# Reviewing an antibody Fv against ribosome modulation factor

The target is ribosome modulation factor from Gammaproteobacteria.

Target sequence: MKRQKRDQTERAFVKGYQAGIEGRSKSLCPHESGLARQQWLNGWRESRMDQWDGYSRLAQVQKITNLHPMSMSG

Starting Fv, numbered sequentially along each chain: VH: EVQLQQSGAELVRAGSSVKMSCKASGYTFTDYYMNWVKQRPGQGLEWIGYIRPESGRTKYNEKFKGKTTLTVDKSSSTAYMQLRSLTSEDSAVYFCARGGFRGSPNPTPYWGQGTTLTVSS VL: DISMTQGTSSLSARLGDRVTISCRASQDIDGELNWYQQKPDGTVSLLIYYADNLASGVPSRFSGSGSGTDYSLTISTLEQEDIATYFCQQGYTPFRTFGGGTKLEIK

Predicted complex (target, then binder):
Amino acid sequence: MKRQKRDQTERAFVKGYQAGIEGRSKSLCPHESGLARQQWLNGWRESRMDQWDGYSRLAQVQKITNLHPMSMSG
Amino acid sequence: EVQLQQSGAELVRAGSSVKMSCKASGYTFTDYYMNWVKQRPGQGLEWIGYIRPESGRTKYNEKFKGKTTLTVDKSSSTAYMQLRSLTSEDSAVYFCARGGFRGSPNPTPYWGQGTTLTVSS
Amino acid sequence: DISMTQGTSSLSARLGDRVTISCRASQDIDGELNWYQQKPDGTVSLLIYYADNLASGVPSRFSGSGSGTDYSLTISTLEQEDIATYFCQQGYTPFRTFGGGTKLEIK
């Protein structure tokens, strides 16, 4: 259960990050609410920032293999 | 507890340079962007730029290019801002502000207490 | 650059009033808008992020709304501790742009 839920969260983040690499709108997020939506949008935002920080497409693809769930520290 | 402790107030002469610090604690310093924000007396907030501590990469508001240099020291978990060629227009409170999410400089839920800079003739 | 306009620089209201502060972006920012509170002692804190998400520890009387170019911060029941200046800030681009601020006064 926890491993499968964590895998779904990581998948959502990676999908969002990929959408950002491809320049797609955040309105294409397939999740309507909840943690999956949050993680998809976090990936999308991080991808756009990496592009602005000068990451090449190759560097972004390599980064996907090491992505971690994002959270706002309390 | 996340804390950003800024260096003390500065009184400096016009034409000189100043370097102020923002010491971070309570989190992994290299995981989050650090922003710098200017506020002149009675004025609003003005974003100066950010630094990504892991790489040292920076982005500046065009208004502050040439005026400002952002750096970090990873070993001391400290961000620095240097202002050069000071004029009275640089008299302000300067804040450091940490991003809330690892991969983005905004929002900024954590702010330092501010460093007051007074530039004298 | 995206400019942010807060239509009112100063606002007076009574304790218990519902207060709404507006913010307009010069272009569509797709809900990437944050609200900050600056207390009279200079302390700045995050209230709302991504248009309508309440930041940790912020009272539920605060809420955010809006989309596109037009956004609002609402205080449902004004309290004494809400005396502050409120800033909106767009995060749609890497350049962080603040609105001019709205100073909220009681009475």

All structures and outcomes here are computed predictions of the interface, not measurements.

## The heavy-chain loops, the target's helical face and its tail

Trial 1 makes heavy Y50R, and the modelled interface deteriorates relative to the starting design, the first parent. Heavy Tyr50, in CDR-H2, lies against target Met49 and hydrogen-bonds to target Asp53. Arginine could in principle pair with that aspartate, but the variant cannot be placed reliably on the target. A flexible, charged chain is probably a poor substitute for a ring that covers the methionine while holding a hydroxyl in position.

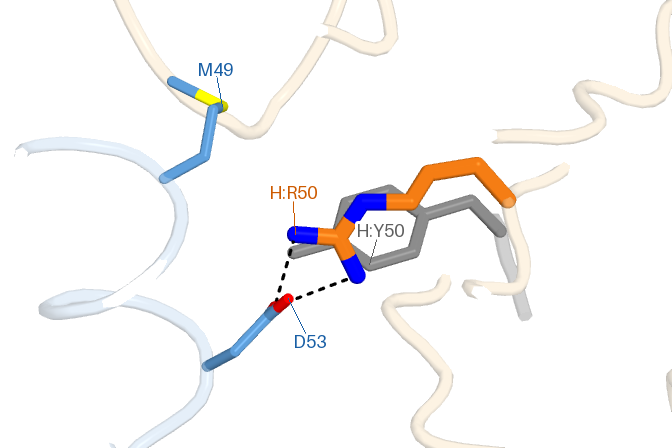
Heavy Y50R, with the old side chain in gray, the new one in orange, and target Met49 and Asp53 in blue. In every panel, a dashed line is a polar contact in that particular model; some don't hold up in repeat predictions, and the text doesn't count them.

In trial 2, heavy S104K comes out behind in the prediction. Heavy Ser104, in CDR-H3, only grazes target Met49, and the lysine finds no lasting partner. The binder shifts, bringing light Phe95 against target Trp52, but that contact apparently does not compensate for the rearrangement. The serine stays.

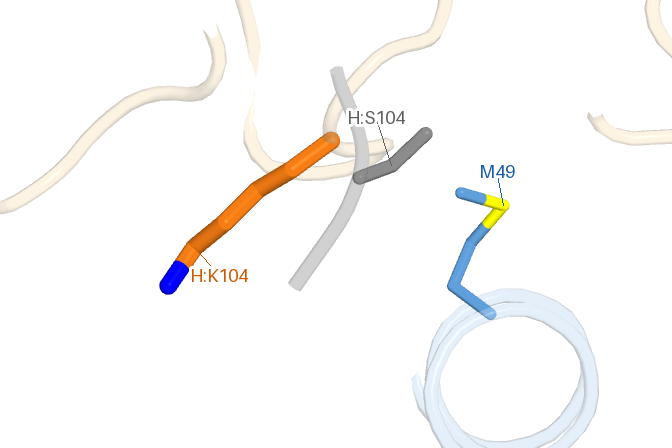
Heavy S104K beside target Met49.

Trial 3, heavy Y32L, improves the modelled interface and becomes the parent. In CDR-H1, the tyrosine hardly reaches Ser73 in the target's C-terminal tail, whereas leucine rests against it. Heavy Arg98 gains a hydrogen bond to the backbone of the same serine, and heavy Tyr50 now also presses on target Asp53. The smaller side chain may let the tail settle closer to the heavy chain.

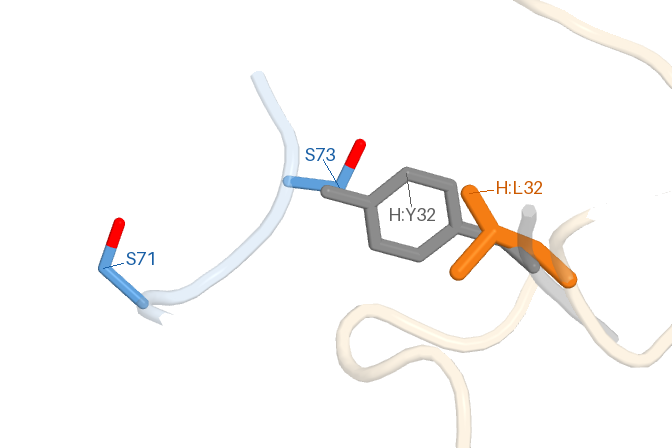
Heavy Y32L with target Ser71 and Ser73.

Trial 4 combines heavy R102I + Y110I and falls far behind the parent in the prediction. Both sites are in CDR-H3. Heavy Arg102 forms a salt bridge with target Glu46 and leans on target Met70, while isoleucine merely brushes the glutamate. Heavy Tyr110 touches target Gly74 and hydrogen-bonds to its backbone, and its replacement does neither. The pose moves, and heavy Leu32, Arg98 and Gly100 all release target Ser73. This trial cannot divide the cost between the two edits.

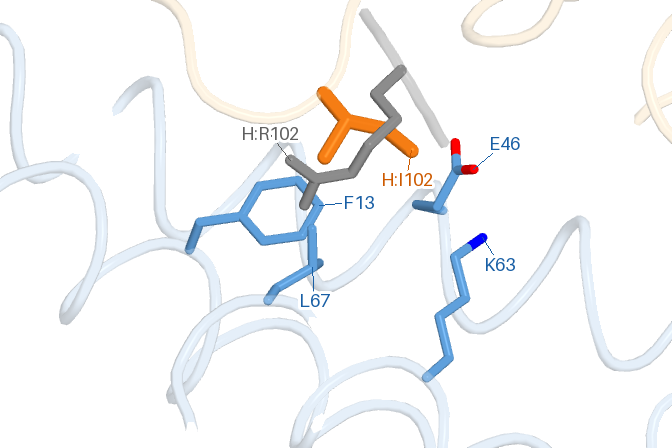
Heavy R102I near target Phe13, Glu46, Lys63 and Leu67, with the old binder laid onto the new pose.

Heavy R102S alone, in trial 5, is predicted to destabilize the complex severely. Serine has neither the charge to pair with target Glu46 nor the length that brings arginine to target Met70, and no dependable binding pose emerges. Replacing this arginine is thus enough for a large loss even with heavy Tyr110 intact.

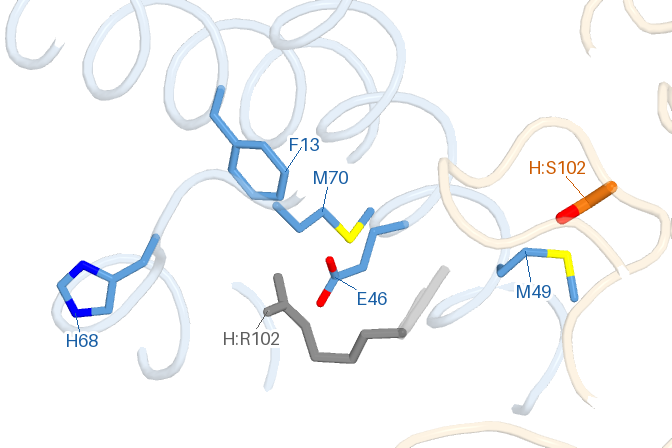
Heavy R102S laid onto the parent's pose, among target Phe13, Glu46, Met49, His68 and Met70.

With heavy Y50K + light P94V in trial 6, the modelled interface deteriorates sharply. In the parent, heavy Tyr50 contacts target Met49 and Asp53, while light Pro94 in CDR-L3 sits against target Met49 and Trp52. The variant's placement is too uncertain to read new contacts. Disturbing the methionine's cover from both chains is a plausible cause, though neither edit is isolated and neither is kept.

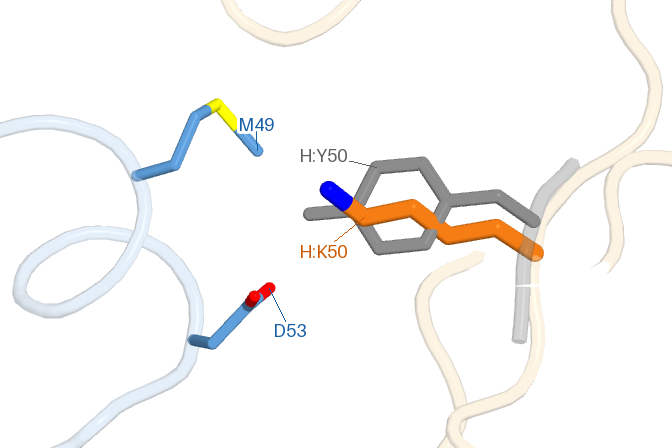
Heavy Y50K laid onto the parent's pose, next to target Met49 and Asp53.

## CDR-H3 and neighboring CDR-H1

Trial 7 introduces heavy G99T, which is predicted to stabilize the complex and is carried forward. Neither glycine nor threonine makes a lasting target contact from this site at the base of CDR-H3, yet the pose changes. Heavy Phe101 gains packing against target Arg45 and Glu46, and heavy Tyr33 moves its hydrogen bond from target Asp53 to Glu46. Heavy Leu32 and Arg98 let go of target Ser73. Threonine permits fewer backbone shapes than glycine, so it may steer the loop toward the helical face at the tail's expense.

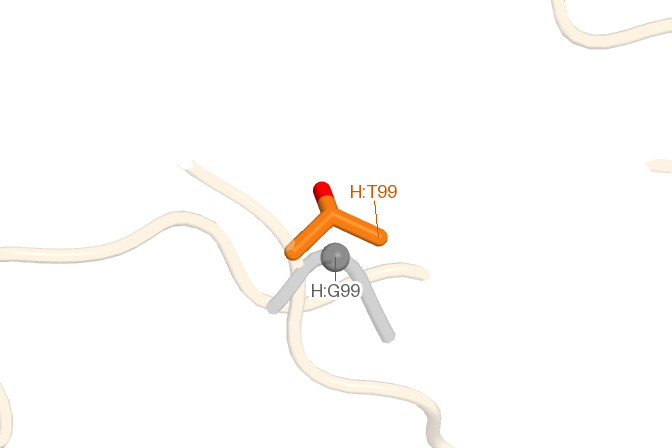
Heavy G99T, with no target residue close enough to draw.

Trial 8, the reversion heavy L32Y, comes out far behind in the prediction. Leucine no longer has a steady target contact in this parent, but restoring tyrosine leaves the complex without a trustworthy pose. Direct contacts do not explain this. The larger ring may fit poorly with the loop arrangement around heavy Thr99.

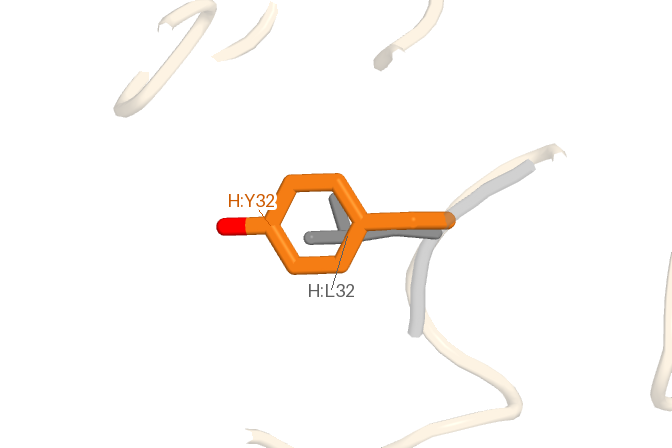
Heavy L32Y laid onto the parent's pose, with no target residue within drawing range.

Trial 9 applies heavy R102S to the current parent, and the modelled interface deteriorates greatly. Here the arginine lies against target Phe13 and Glu46 without the earlier salt bridge, and close to the like charge of target Lys63. Serine removes that possible repulsion but scarcely reaches the glutamate. Heavy Tyr33 switches back to target Asp53, heavy Phe101 loses target Asn42, and heavy Asn106 loses target Gln38. The arginine's long side chain appears to help seat the whole loop.

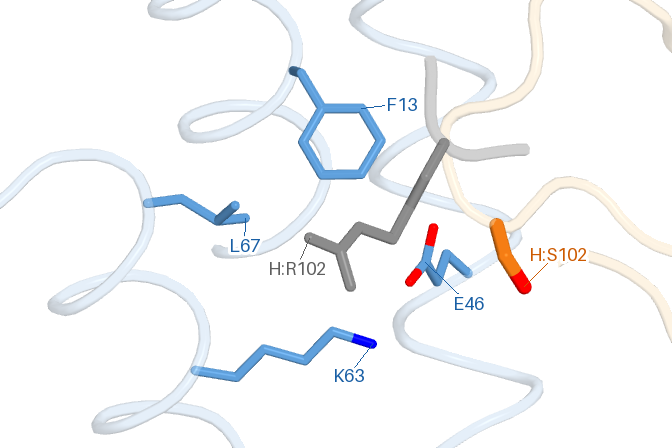
Heavy R102S with target Phe13, Glu46, Lys63 and Leu67.

## CDR-L3 and the heavy loops along the helix

In trial 10, light Y92L leaves the modelled interface about where it was, and the parent is retained. Light Tyr92 rests on target Arg48 and hydrogen-bonds to it through its own backbone. Leucine gives up both contacts and only skims target Trp52. Meanwhile, heavy Arg52 gains a salt bridge to target Glu46 and the backbone of heavy Gly103 bonds to target Gln39, which may offset the loss.

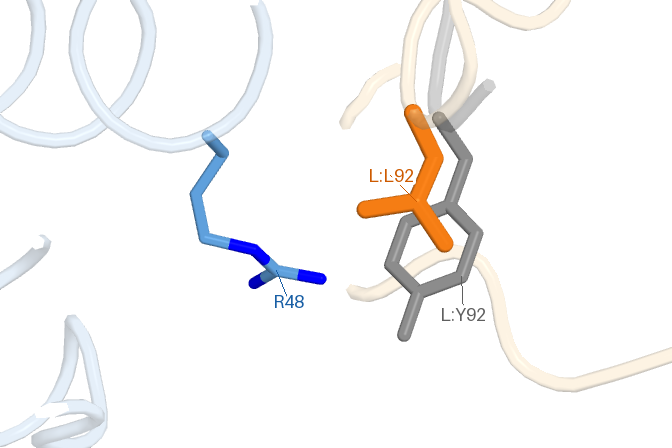
Light Y92L beside target Arg48.

Trial 11 pairs heavy R102S + P109V and is predicted to destabilize the complex strongly. Serine again trades packing on target Phe13 and Glu46 for a faint touch on the glutamate. Heavy position 109 has no consistent target contact as proline or valine. Heavy Asn106 loses target Gln38 and Asn42, and heavy Arg57 no longer lies against target Asp53. Given trial 9, the serine could account for the result, and valine offers no rescue.

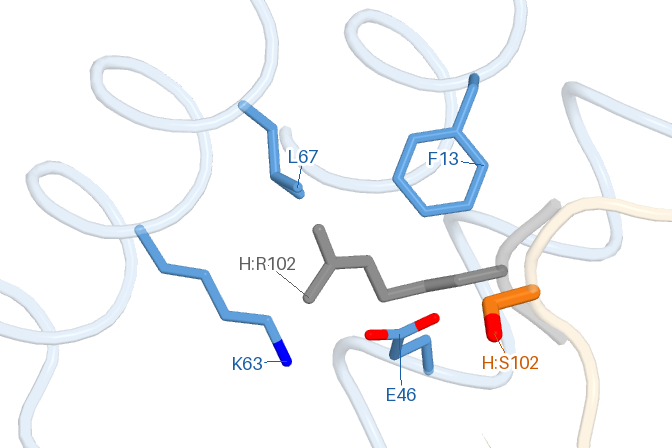
The heavy R102S edit of this pair, near target Phe13, Glu46, Lys63 and Leu67.

Heavy D31N + R102S, in trial 12, ends up far behind in the prediction. Heavy position 31, in CDR-H1, holds no target residue before or after. This time the serine does engage, touching target Asn42 and Glu46 and hydrogen-bonding to their backbones. However, the contact with target Phe13 is gone, and heavy Tyr50 comes off target Met49. Heavy Asn106 also loses target Gln38, and heavy Tyr33 swaps target Glu46 for Asp53. The short side chain may reach the helix only at the cost of packing elsewhere.

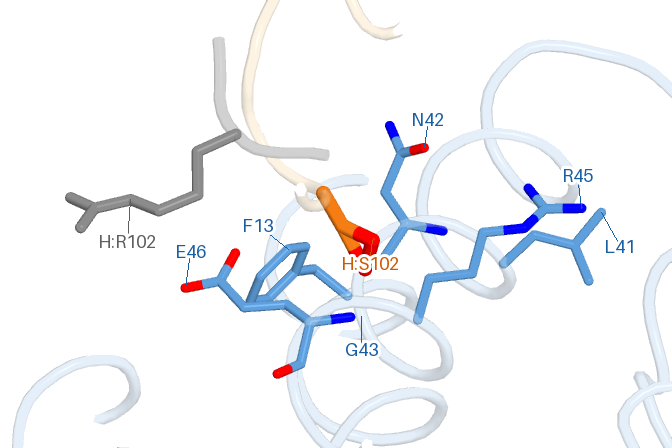
Heavy R102S near target Phe13, Asn42, Arg45 and Glu46, with the old binder laid onto the new pose.

Trial 13 makes heavy K59R + light Y92W, which comes out ahead in the prediction and becomes the parent. Heavy Lys59, in CDR-H2, is only at the fringe of target Trp52 and Asp53. Arginine, whose guanidinium can serve several partners, hydrogen-bonds to the tryptophan's backbone and forms a salt bridge with the aspartate. Light Trp92 keeps both contacts with target Arg48 and extends its larger ring system to target Trp44. Heavy Arg52 also gains a bond to the backbone of target Met49. Both edits add contacts, so this trial alone credits neither.

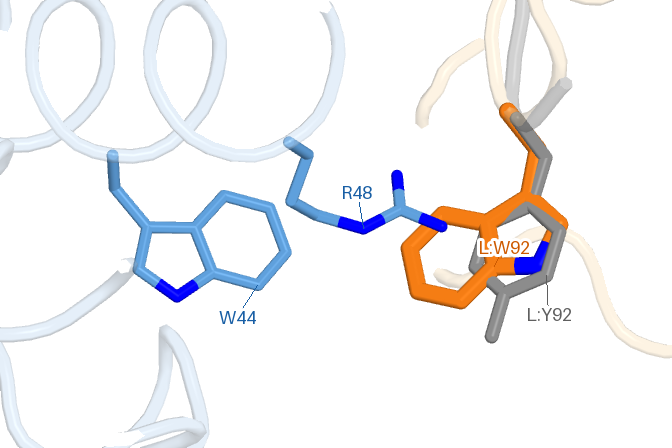
Light Y92W with target Trp44 and Arg48.

Under heavy F101L in trial 14, the modelled interface deteriorates markedly. Heavy Phe101 spreads across target Asn42, Arg45, Glu46 and Met49, about two turns of helix. Leucine holds only the asparagine, through packing and a backbone hydrogen bond, and neighboring heavy Arg102 loses target Glu46. Hydrophobic character alone seems insufficient here, and the site probably needs the ring's broad, flat face.

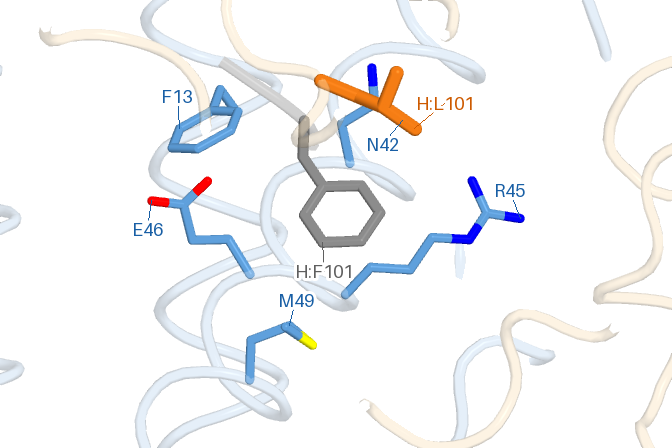
Heavy F101L among target Phe13, Asn42, Arg45, Glu46 and Met49.

Trial 15, heavy R102N, is predicted to destabilize the complex by a wide margin. Arginine lies against target Phe13 and Glu46, whereas asparagine just grazes the phenylalanine. Heavy Arg52 also loses its bond to the backbone of target Met49. Asparagine, serine and isoleucine are all shorter than arginine and uncharged, so reach, charge or both may be what is missing.

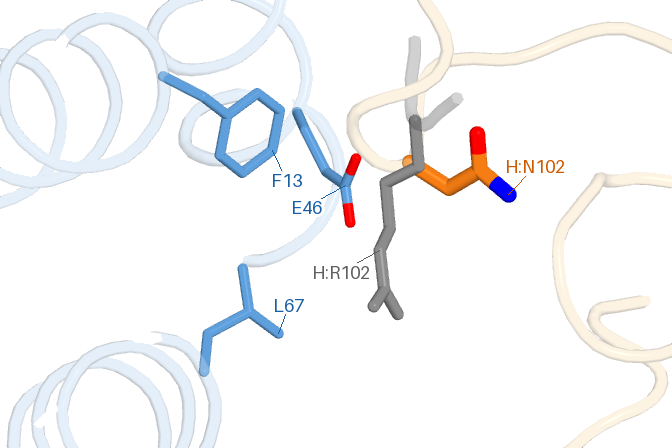
Heavy R102N with target Phe13, Glu46 and Leu67.

## The CDR-L3 and CDR-H2 edges

In trial 16, the reversion light W92Y comes out roughly level in the prediction, so tryptophan stays. Tyrosine keeps the backbone hydrogen bond to target Arg48 but loses the packing on that residue and on target Trp44, while heavy Arg102 picks up target Leu67. Because this variant still carries heavy Arg59, it suggests that heavy K59R supplies most of the gain in trial 13.

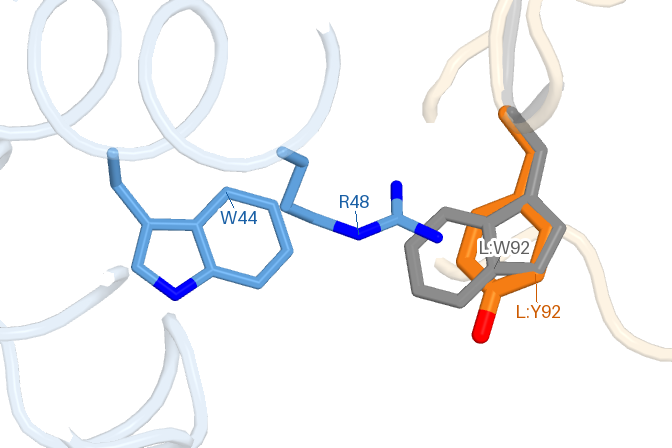
Light W92Y beside target Trp44 and Arg48.

Trial 17, light G91L, makes no appreciable difference to the modelled interface and is not kept. Neither residue engages the target in a sustained way. The backbone of heavy Gly103 gains a hydrogen bond to target Gln39, with no evident benefit. This CDR-L3 site seems to have room for a larger side chain but little for it to touch.

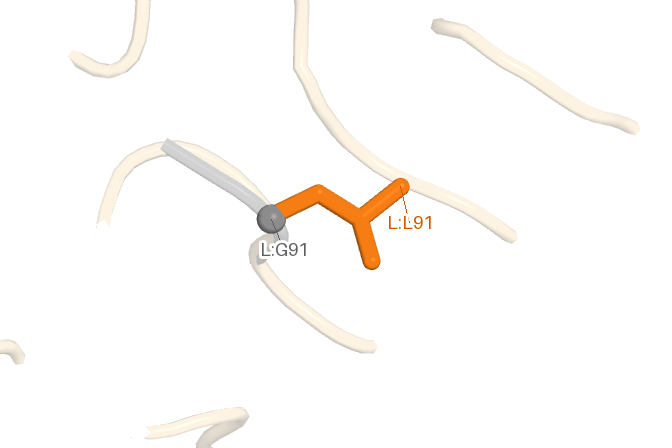
Light G91L, with no target residue near enough to show.

With heavy S55A in trial 18, the predicted stability of the complex is essentially unchanged, and the parent stands. Heavy Ser55, in CDR-H2, has only a glancing contact with target Tyr55, which alanine drops. Heavy Arg52 exchanges its bond to the backbone of target Met49 for a salt bridge with target Glu46, apparently an even trade.

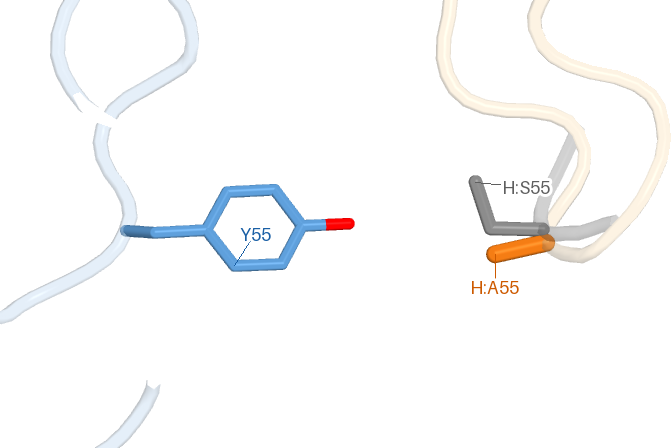
Heavy S55A next to target Tyr55.

## The interface as a whole

The best design is the one from trial 13, carrying heavy Y32L + K59R + G99T and light Y92W. It comes out far ahead of the starting design in the prediction, and its interface is modelled with confidence.

Final sequence: VH: EVQLQQSGAELVRAGSSVKMSCKASGYTFTDLYMNWVKQRPGQGLEWIGYIRPESGRTRYNEKFKGKTTLTVDKSSSTAYMQLRSLTSEDSAVYFCARTGFRGSPNPTPYWGQGTTLTVSS VL: DISMTQGTSSLSARLGDRVTISCRASQDIDGELNWYQQKPDGTVSLLIYYADNLASGVPSRFSGSGSGTDYSLTISTLEQEDIATYFCQQGWTPFRTFGGGTKLEIK

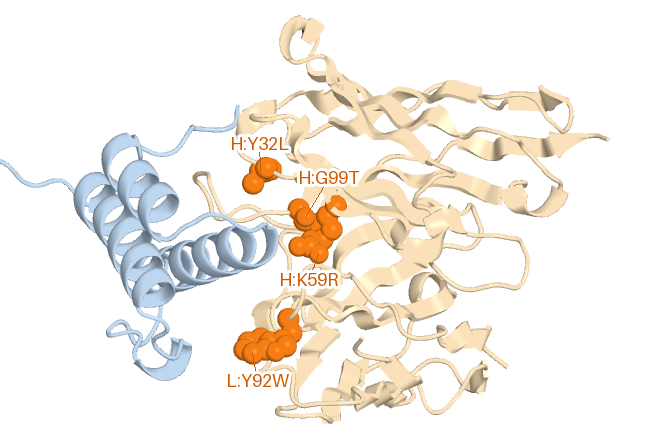
The final complex, with the target in pale blue, the binder in pale orange and the side chains that differ from the start as orange spheres.

The predictions favor a binder that covers the target's helical face from Gln38 to Asp53. The clearest requirements are in CDR-H3: a broad aromatic ring at heavy 101 across target Asn42, Arg45, Glu46 and Met49, and arginine at heavy 102 reaching target Phe13 and Glu46. Tyrosine at heavy 50 suits target Met49 and Asp53, and arginine at heavy 59 joins heavy Arg52 and Arg57 around that aspartate. Threonine at heavy 99 and leucine at heavy 32 are favored without steady target contacts, probably because they shape the loops.

On the light chain, Asp30 and Glu32 complement the basic patch of target Lys26 and Arg45, and light Pro94 covers target Met49 and Trp52, although no trial tests these separately. Light 92 accepts tyrosine, tryptophan or leucine, and light 91 and heavy 55 each tolerate the one change tried. The predictions argue against shortening heavy Arg102, replacing heavy Phe101 with leucine, putting a positive charge at heavy 50 or 104, and restoring heavy Tyr32 alongside heavy Thr99.